# Reading a nanobody interface, mutation by mutation

The target is an archease domain-containing protein from Synergistales.

Target sequence: MPWKELPHTADAGLEIEADSAEGLVLESAKALYSFMFGEFSDLKPDQEDTIKIESLDLLELFVSWLNELLYIYDVRERIFYPRDVSIDLQGMRLSVNGNLCIPPKPVRAIKAVTYGSAEITTKPTWRFRVYLDL

Starting nanobody, numbered sequentially along the chain: QVQLVETGGGLVQPGGSLRLSCAASGFNFALSQMGWARQVPGKGLEWVSYISYKGSTYYQDSVKGRFTISRDNAKSTVYLQMNSLKPEDTAVYYCATFYHEDDTNVVKLSWGQGTQVTVSS

Backbone model:
């Protein structure tokens, strides 16, 4: 399991680990969806789509990535299943190709992915720790 | 065309207060994350605060407990209430929006022109 739920007093936390920035994008999405939906069958891809995000720094880029997944769920009533990741670490831009799918039944609601106490480190592996506002 | 217009900056003594306003147009304000960043003299641009479209807030550690971000969707306006101001808060403050291009999942980051805040005795 490349992620775990962190101990907390009021909010849930996630910690994700991967061998690359692109892997961290993919694994963080899996962690968020596992938290929101629990165990579910594989989603059948249908409509293709692309997420693109601009940011000032690395931490904000990854938090924005997860908040965009929440946005698509909350506002467009869809799950974005990522397929291909391109990340520009110099320009702080993310581009992800994937598919929109009908979401599973949720087991938890999330108001936002927060920046508070969030952390991203890149050595010895890529690690992203983040907290959820429920 | 996206527009963000900041007002409310100025000169204030240490311990004073200011309220910044940012009037927004040209995008769906109610569904956008809004934020404030600042350019401190001799340093790069840094994030100060965000507010999500559902009202969830974030503050950098140096302003936490002193600054409050809020939004009024009916007026398409985001605010930054700055209390207990310190000389270190001297910066140009920029309003920012993370908005979606039309019906896409492309998130753009756009900026206002900035408003100067100067904290000096």
């Amino acid at each position: 399991m490349p992620w775990k739920e962190l101990p907390h007093t009021a909010d849930a936390g996630l910690e994700i680990e991967a061998d690359s920035a692109e892997g961290l994008v993919l694994e963080s999405a899996k962690a968020l969806y596992s938290f929101m939906f629990g165990e579910f069958s594989d989603l059948k891809p249908d409509q293709e789509d692309t997420i693109k995000i601009e940011s000032l720094d690395l931490l904000e880029l990854f938090v924005s990535w997860l908040n965009e997944l929440l946005y698509i769920y909350d506002v467009r009533e869809r799950i974005f299943y990522p397929r291909d990741v391109s990340i520009d670490l110099q320009g702080m831009r993310l581009s992800v190709n994937g598919n929109l799918c009908i979401p599973p039944k949720p087991v938890r609601a999330i108001k936002a992915v927060t920046y508070g106490s969030a952390e991203i480190t890149t050595k010895p592996t890529w690690r992203f720790r983040v907290y959820l506002d429920l | 065309q996206v527009q963000l217009v900041e007002t409310g900056g100025g000169l204030v003594q240490p311990g004073g207060s200011l309220r910044l306003s940012c009037a927004a147009s040209g995008f769906n304000f109610a569904l956008s994350q809004m934020g404030w960043a600042r350019q401190v003299p001799g340093k790069g641009l840094e994030w100060v605060s965000y507010i999500s479209y559902k009202g969830s807030t974030y503050y950098q550690d140096s302003v936490k407990g002193r600054f409050t971000i809020s939004r009024d969707n009916a007026k398409s306006t985001v605010y930054l209430q700055m209390n207990s101001l310190k000389p270190e808060d001297t910066a140009v403050y920029y309003c920012a929006t993370f908005y979606h291009e039309d019906d896409t999942n492309v998130v753009k980051l756009s900026w206002g022109q900035g408003t100067q805040v100067t904290v000096s005795s």

Nothing here is measured at the bench: every structure and every outcome is a computed prediction.

## Variant 1

Does mutating the binder's tyrosine 58 to tryptophan and valine 107 to tyrosine damage binding?

Result: It does; predicted binding suffers badly. In CDR2, Trp58 stays against target Tyr115 but lets go of Gly116. In CDR3, Tyr107 adds a backbone hydrogen bond to target Glu54, while its side chain trades Glu68 for Ser64. The ring may fit poorly where valine sits between strand and helix, but this pair cannot assign blame. The starting design remains the parent sequence, which changes only when a variant improves on it.

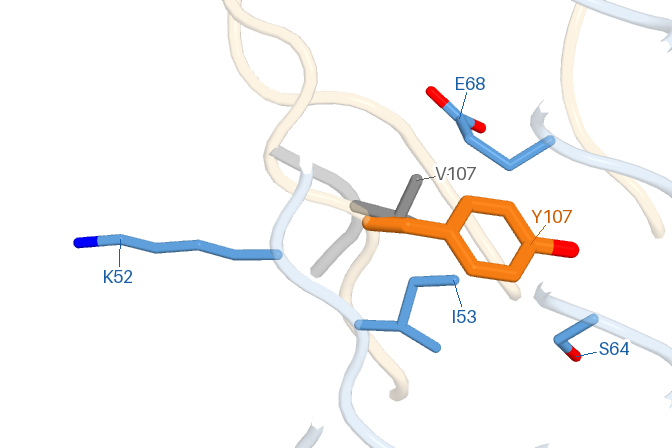
Valine 107 to tyrosine beside target Lys52, Ile53, Ser64 and Glu68, with the old side chain gray, the new one orange and target residues blue. The close-ups each come from a single predicted structure, whose polar contacts are dashed; a bond that most other predictions lack is treated as absent in the text.

## Variant 2

Would tyrosine 58 to phenylalanine disrupt binding?

Result: No, modelled binding looks undisturbed. Phe58 rests against target Tyr115 and Gly116 just as tyrosine does, which suggests that the hydroxyl contributes little.

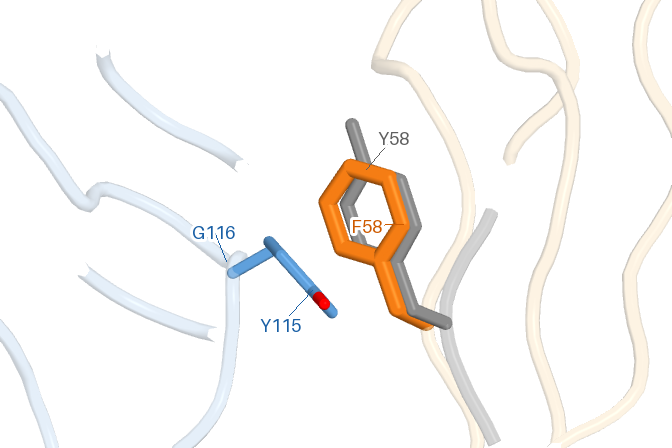
Tyrosine 58 to phenylalanine beside target Tyr115 and Gly116.

## Variant 3

Does histidine 100 to asparagine do anything to binding at all?

Result: Yes, it greatly weakens predicted binding. In CDR3, His100 hydrogen-bonds to target Glu68 and lies against both Glu68 and Tyr71. Asparagine preserves the bond and the Tyr71 contact but loses the packing against Glu68. The ring apparently fills space along this helix that a smaller amide cannot.

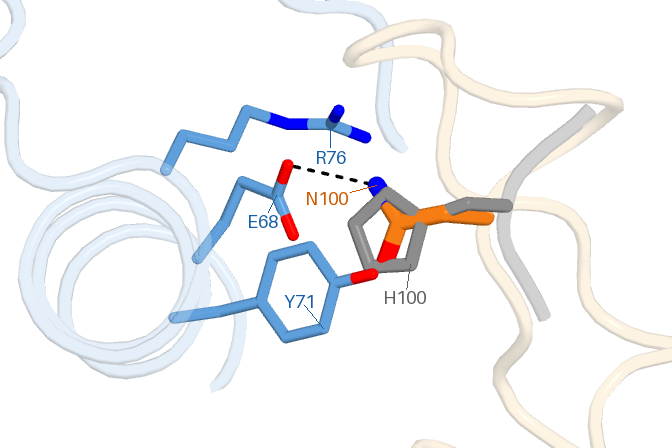
Histidine 100 to asparagine beside target Glu68, Tyr71 and Arg76.

## Variant 4

Do leucine 31 to valine and serine 56 to glutamine strengthen or weaken the complex?

Result: They weaken it in the prediction. Residue 31, in CDR1, shifts from target Val75 to Tyr71. In CDR2, Gln56 meets target Ala112 but gives up serine's hydrogen bond to Asp133, and neighbouring binder Lys54 stops leaning on target Lys111. These losses are plausible causes, though neither mutation is isolated here.

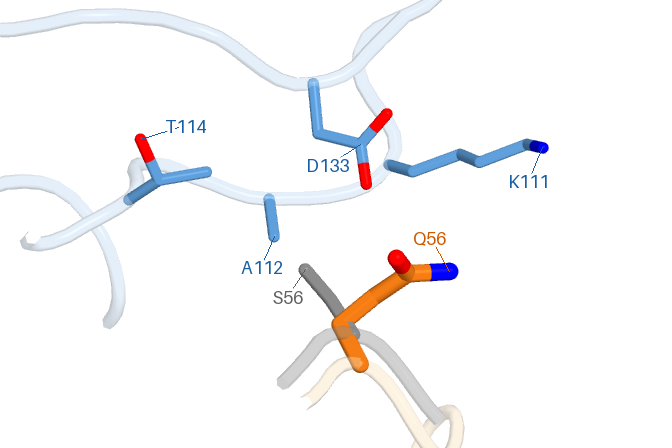
Serine 56 to glutamine beside target Lys111, Ala112, Thr114 and Asp133.

## Variant 5

Imagine the parent sequence with only tyrosine 58 to proline and threonine 104 to alanine. How would its affinity compare?

Result: Predicted affinity is lower. Pro58 touches target Thr114 in place of Tyr115 and Gly116, while Ala104, in CDR3, loses the backbone hydrogen bond to target Arg76. Proline also restricts the backbone, so either mutation could be responsible.

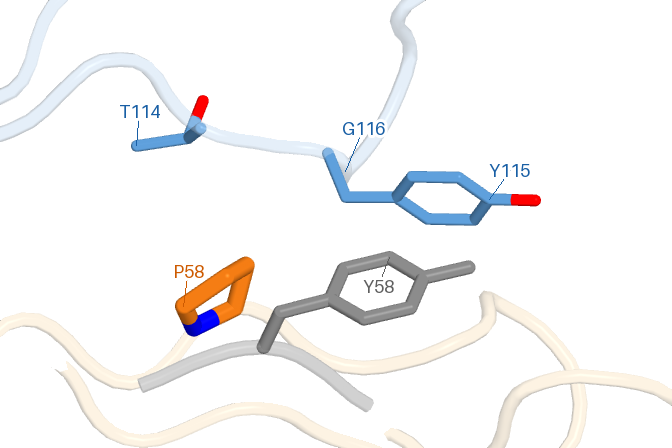
Tyrosine 58 to proline beside target Thr114, Tyr115 and Gly116.

## Variant 6

Would lysine 54 to leucine, serine 56 to glutamine, tyrosine 58 to glutamate and threonine 104 to aspartate tighten or loosen the grip?

Result: They loosen the modelled grip severely. Gln56, Glu58 and Asp104 still reach target Asp133, Tyr115 and Arg76, respectively. Leu54, in CDR2, forfeits lysine's salt bridge to target Asp74 and its hydrogen bonds to the backbone of Ile110 and Lys111. Removing that positive charge is a likely cause, although the other mutations may share the blame.

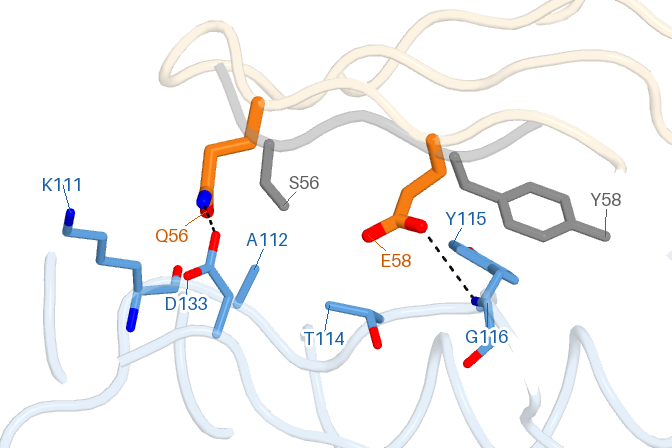
Tyrosine 58 to glutamate and serine 56 to glutamine beside target Lys111, Tyr115, Gly116 and Asp133.

## Variant 7

Do tyrosine 53 to phenylalanine and valine 106 to isoleucine damage binding?

Result: They don't; predicted binding improves, and both enter the parent sequence. Phe53, in CDR2, still covers target Tyr71 and Val75 but cannot hydrogen-bond to Asp74. Ile106, in CDR3, lies along target Lys52 as valine does. Its extra carbon may cover more of the lysine's nonpolar stem, but the contacts do not clearly explain the gain.

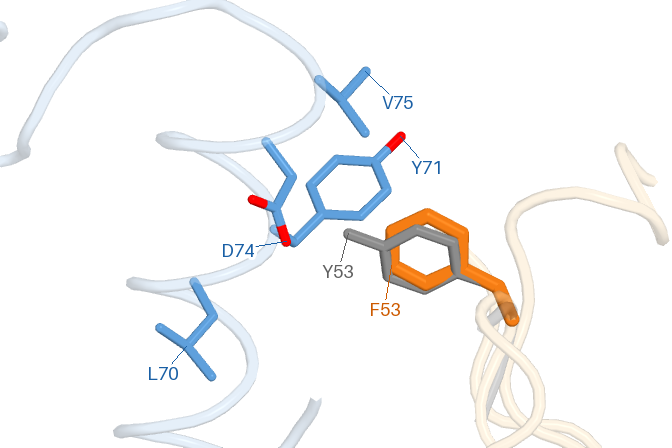
Tyrosine 53 to phenylalanine beside target Tyr71, Asp74 and Val75.

## Variant 8

Would glycine 55 to glutamate, histidine 100 to methionine, aspartate 103 to tryptophan and asparagine 105 to tyrosine disrupt binding?

Result: Yes, predicted binding is badly disrupted. The binder cannot be placed reliably, so its new contacts are unknown. In the parent sequence, Gly55 and Asp103 only graze the target, whereas His100 hydrogen-bonds to target Glu68, and Asn105 to target Asp49 and Arg76. Replacing those well-connected residues is the more likely problem.

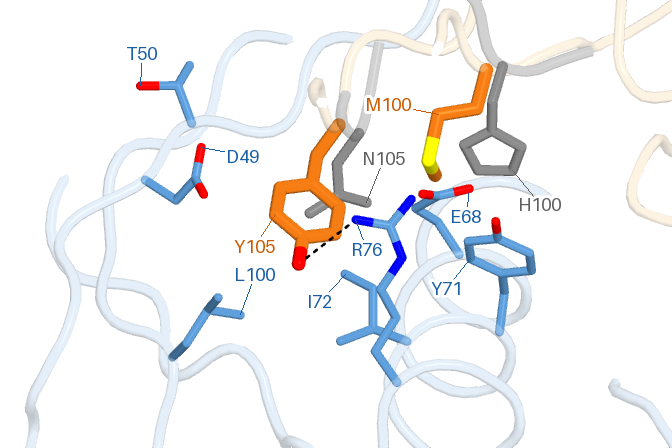
Asparagine 105 to tyrosine and histidine 100 to methionine, with target Asp49, Glu68, Tyr71 and Arg76.

## Variant 9

Does asparagine 105 to histidine have any effect on binding?

Result: Yes, it strengthens computed binding and joins the parent sequence. Histidine retains the hydrogen bonds to target Asp49 and Arg76, the backbone pairing with Lys52, and the packing against Ile51 and Ile72. Its remaining packing moves from Arg76 to Tyr71. A polar ring seems to suit this mixed site, offering more surface while satisfying the same charged partners.

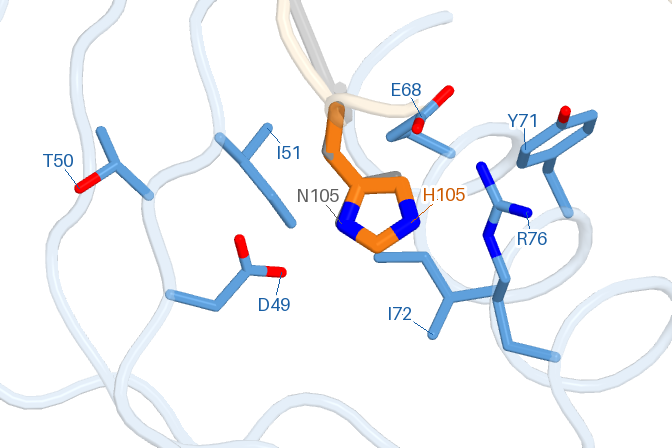
Asparagine 105 to histidine beside target Asp49, Ile51, Tyr71, Ile72 and Arg76.

## Variant 10

Do phenylalanine 53 to leucine and serine 56 to asparagine strengthen or weaken the complex?

Result: They weaken the modelled complex sharply. Leu53 reaches target Tyr71 but no longer Val75. Asn56 loses the hydrogen bond to target Asp133 and merely brushes Lys111 and Ala112. Both CDR2 positions surrender contact with little in return, which probably explains the drop.

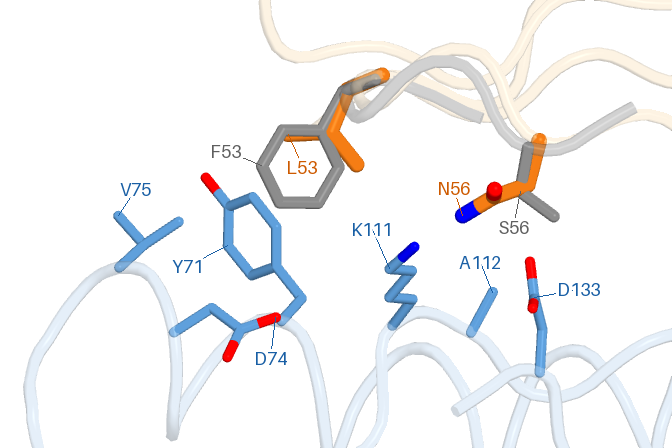
Serine 56 to asparagine and phenylalanine 53 to leucine beside target Tyr71, Val75, Lys111 and Asp133.

## Variant 11

Imagine combining phenylalanine 53 to tyrosine, serine 56 to tyrosine, tyrosine 58 to tryptophan and phenylalanine 98 to lysine. How would affinity compare with the parent sequence?

Result: Predicted affinity is higher, and all four mutations carry forward. In CDR3, Phe98 simply rests against target Glu60; Lys98 forms a salt bridge with it and hydrogen-bonds to Ser55, Ser64 and the backbone of Glu54. An amine looks well matched to this oxygen-rich site.

Meanwhile, Tyr53 regains its bond to target Asp74, Tyr56 gives up the bond to target Asp133 and lies across Lys111 and Ala112, and Trp58 keeps target Tyr115. Lysine offers an appealing explanation, but the credit belongs to the group.

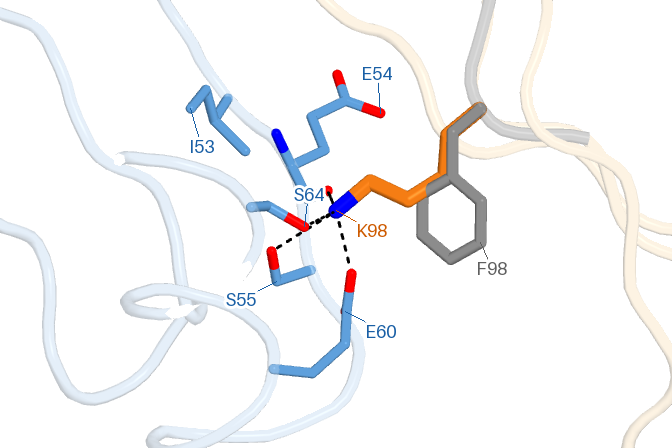
Phenylalanine 98 to lysine beside target Glu54, Ser55, Glu60 and Ser64.

## Variant 12

Would reverting tryptophan 58 to tyrosine tighten or loosen the grip?

Result: Neither, according to the prediction. Either ring meets target Tyr115. Other contacts shuffle: binder Gln33 gains hydrogen bonds to target Glu60 and Tyr115, while binder Lys98 loses its bond to target Ser55. Tryptophan therefore seems unnecessary for the preceding gain, though it stays in the parent sequence.

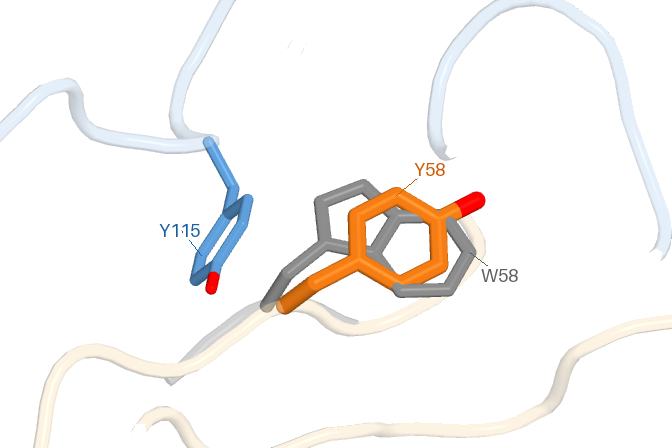
Tryptophan 58 to tyrosine beside target Tyr115, with the old binder laid onto the new pose.

## Variant 13

Do tyrosine 50 to methionine and tryptophan 58 to threonine damage binding?

Result: They don't; computed binding is stable. Both CDR2 replacements still touch target Tyr115, and Met50 also reaches target Glu60. This patch apparently does not require aromatic partners. The parent sequence is kept.

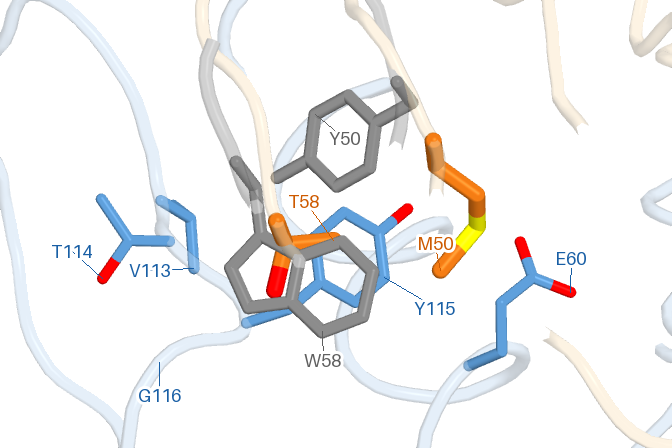
Tyrosine 50 to methionine and tryptophan 58 to threonine beside target Glu60 and Tyr115.

## Variant 14

Would valine 107 to glycine disrupt binding?

Result: Yes, predicted binding falls steeply. Val107 nestles against target Ile53 and Glu68 while its backbone pairs with Lys52 and Glu54. Glycine keeps only the Lys52 pairing, and adjacent binder Lys108 loses its salt bridge to target Glu54. Valine probably both fills the gap and holds CDR3 in an extended shape.

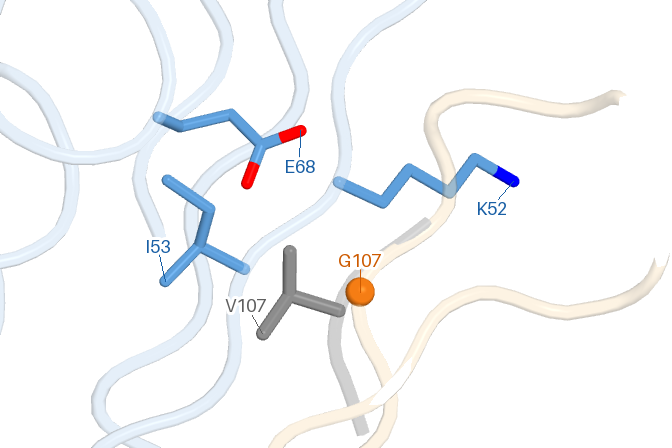
Valine 107 to glycine beside target Lys52, Ile53 and Glu68.

## Variant 15

Do threonine 104 to glutamate and histidine 105 to glutamine change binding at all?

Result: Yes, they greatly weaken modelled binding. Gln105 keeps its bonds to target Asp49 and Lys52 but loses the Arg76 hydrogen bond and the packing against Ile51 and Ile72. Residue 104 goes from skimming target Arg76 to having no consistent partner. The losses point toward position 105, although an added negative charge near target Asp49 could also hurt.

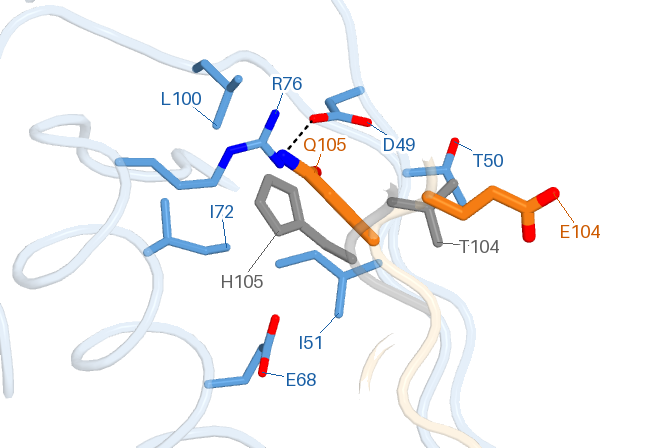
Histidine 105 to glutamine and threonine 104 to glutamate beside target Asp49, Ile51, Ile72 and Arg76.

## Variant 16

Does valine 107 to tyrosine, on its own, strengthen or weaken the complex?

Result: It weakens the predicted complex. Backbone pairing and contact with target Ile53 survive, but contact with Glu68 goes, as does the salt bridge from binder Lys108 to target Glu54. Taken with glycine, this suggests a site sized for a compact side chain. Tyrosine may thus explain part of the loss in variant 1.

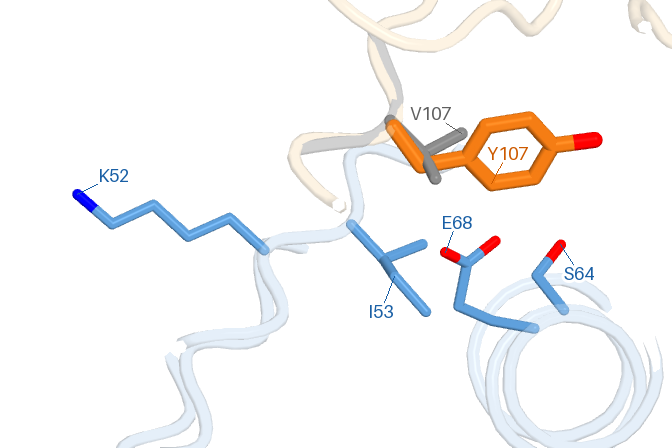
Valine 107 to tyrosine beside target Lys52, Ile53, Ser64 and Glu68.

## Variant 17

Imagine a binder differing from the parent sequence only by tyrosine 50 to aspartate and threonine 104 to proline. How would its affinity compare?

Result: Expected affinity is far lower. Asp50 abandons target Tyr115 and puts a negative charge close to Glu60. Pro104 hardly meets the target, but further along CDR3, Lys108 and Leu109 lose their salt bridge and backbone hydrogen bond, respectively, to target Glu54. Charge repulsion, a distorted loop or both could be at work.

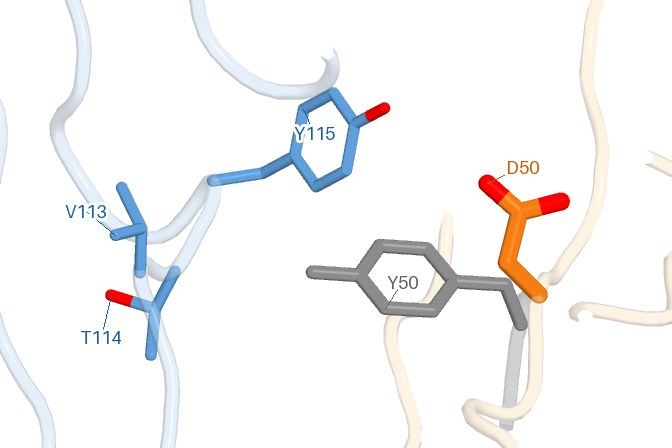
Tyrosine 50 to aspartate beside target Val113, Thr114 and Tyr115.

## Variant 18

Would leucine 31 to valine alone tighten or loosen the grip?

Result: Likely neither; predicted binding is about the same, and leucine stays. Either side chain only skims target Tyr71. This hints that glutamine 56 is the costly mutation in variant 4, although the parent sequence differs there.

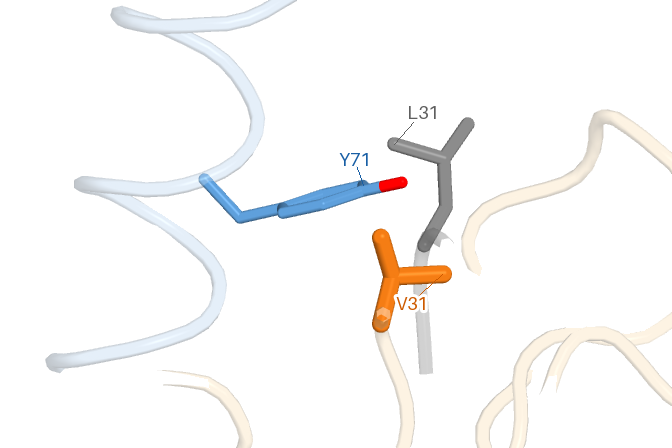
Leucine 31 to valine beside target Tyr71.

## What does this target want from a binder?

The best design overall is variant 11: QVQLVETGGGLVQPGGSLRLSCAASGFNFALSQMGWARQVPGKGLEWVSYISYKGYTWYQDSVKGRFTISRDNAKSTVYLQMNSLKPEDTAVYYCATKYHEDDTHIVKLSWGQGTQVTVSS

It differs from the start by serine 56 to tyrosine, tyrosine 58 to tryptophan, phenylalanine 98 to lysine, asparagine 105 to histidine and valine 106 to isoleucine. Its predicted binding is far better, and its interface is modelled with confidence.

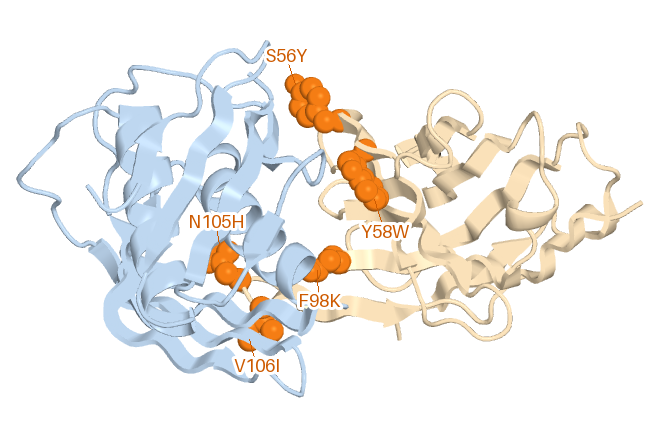
The whole final complex, with the target pale blue, the binder pale orange and the side chains that differ from the start as orange spheres.

The predictions favor a CDR3 that pairs its backbone with the target strand at Lys52 and Glu54. Along it, they prefer compact valine at 107, histidine at 105 between polar and nonpolar partners, and histidine at 100 against target Glu68 and Tyr71. The best design also faces target Asp74, Glu60 and Glu54 with binder Lys54, Lys98 and Lys108, respectively, although no variant isolates these charges.

Around this core, the favored binder lays an aromatic ring at 53 over target Tyr71 and Val75, Tyr56 over target Lys111 and Ala112, and Ile106 along target Lys52. Its framework residues Leu45, Trp47 and Trp111, never varied, gather around target Leu56. Binder positions 31, 50 and 58 tolerate some uncharged replacements.

The predictions argue against shrinking His100 and against either glycine or a bulky ring at 107. With less certainty, because these mutations come in groups, they also discourage removing the charge at 54, placing an acid at 50 near target Glu60, using amides at 56 or glutamine or tyrosine at 105, and introducing proline at 58 or 104.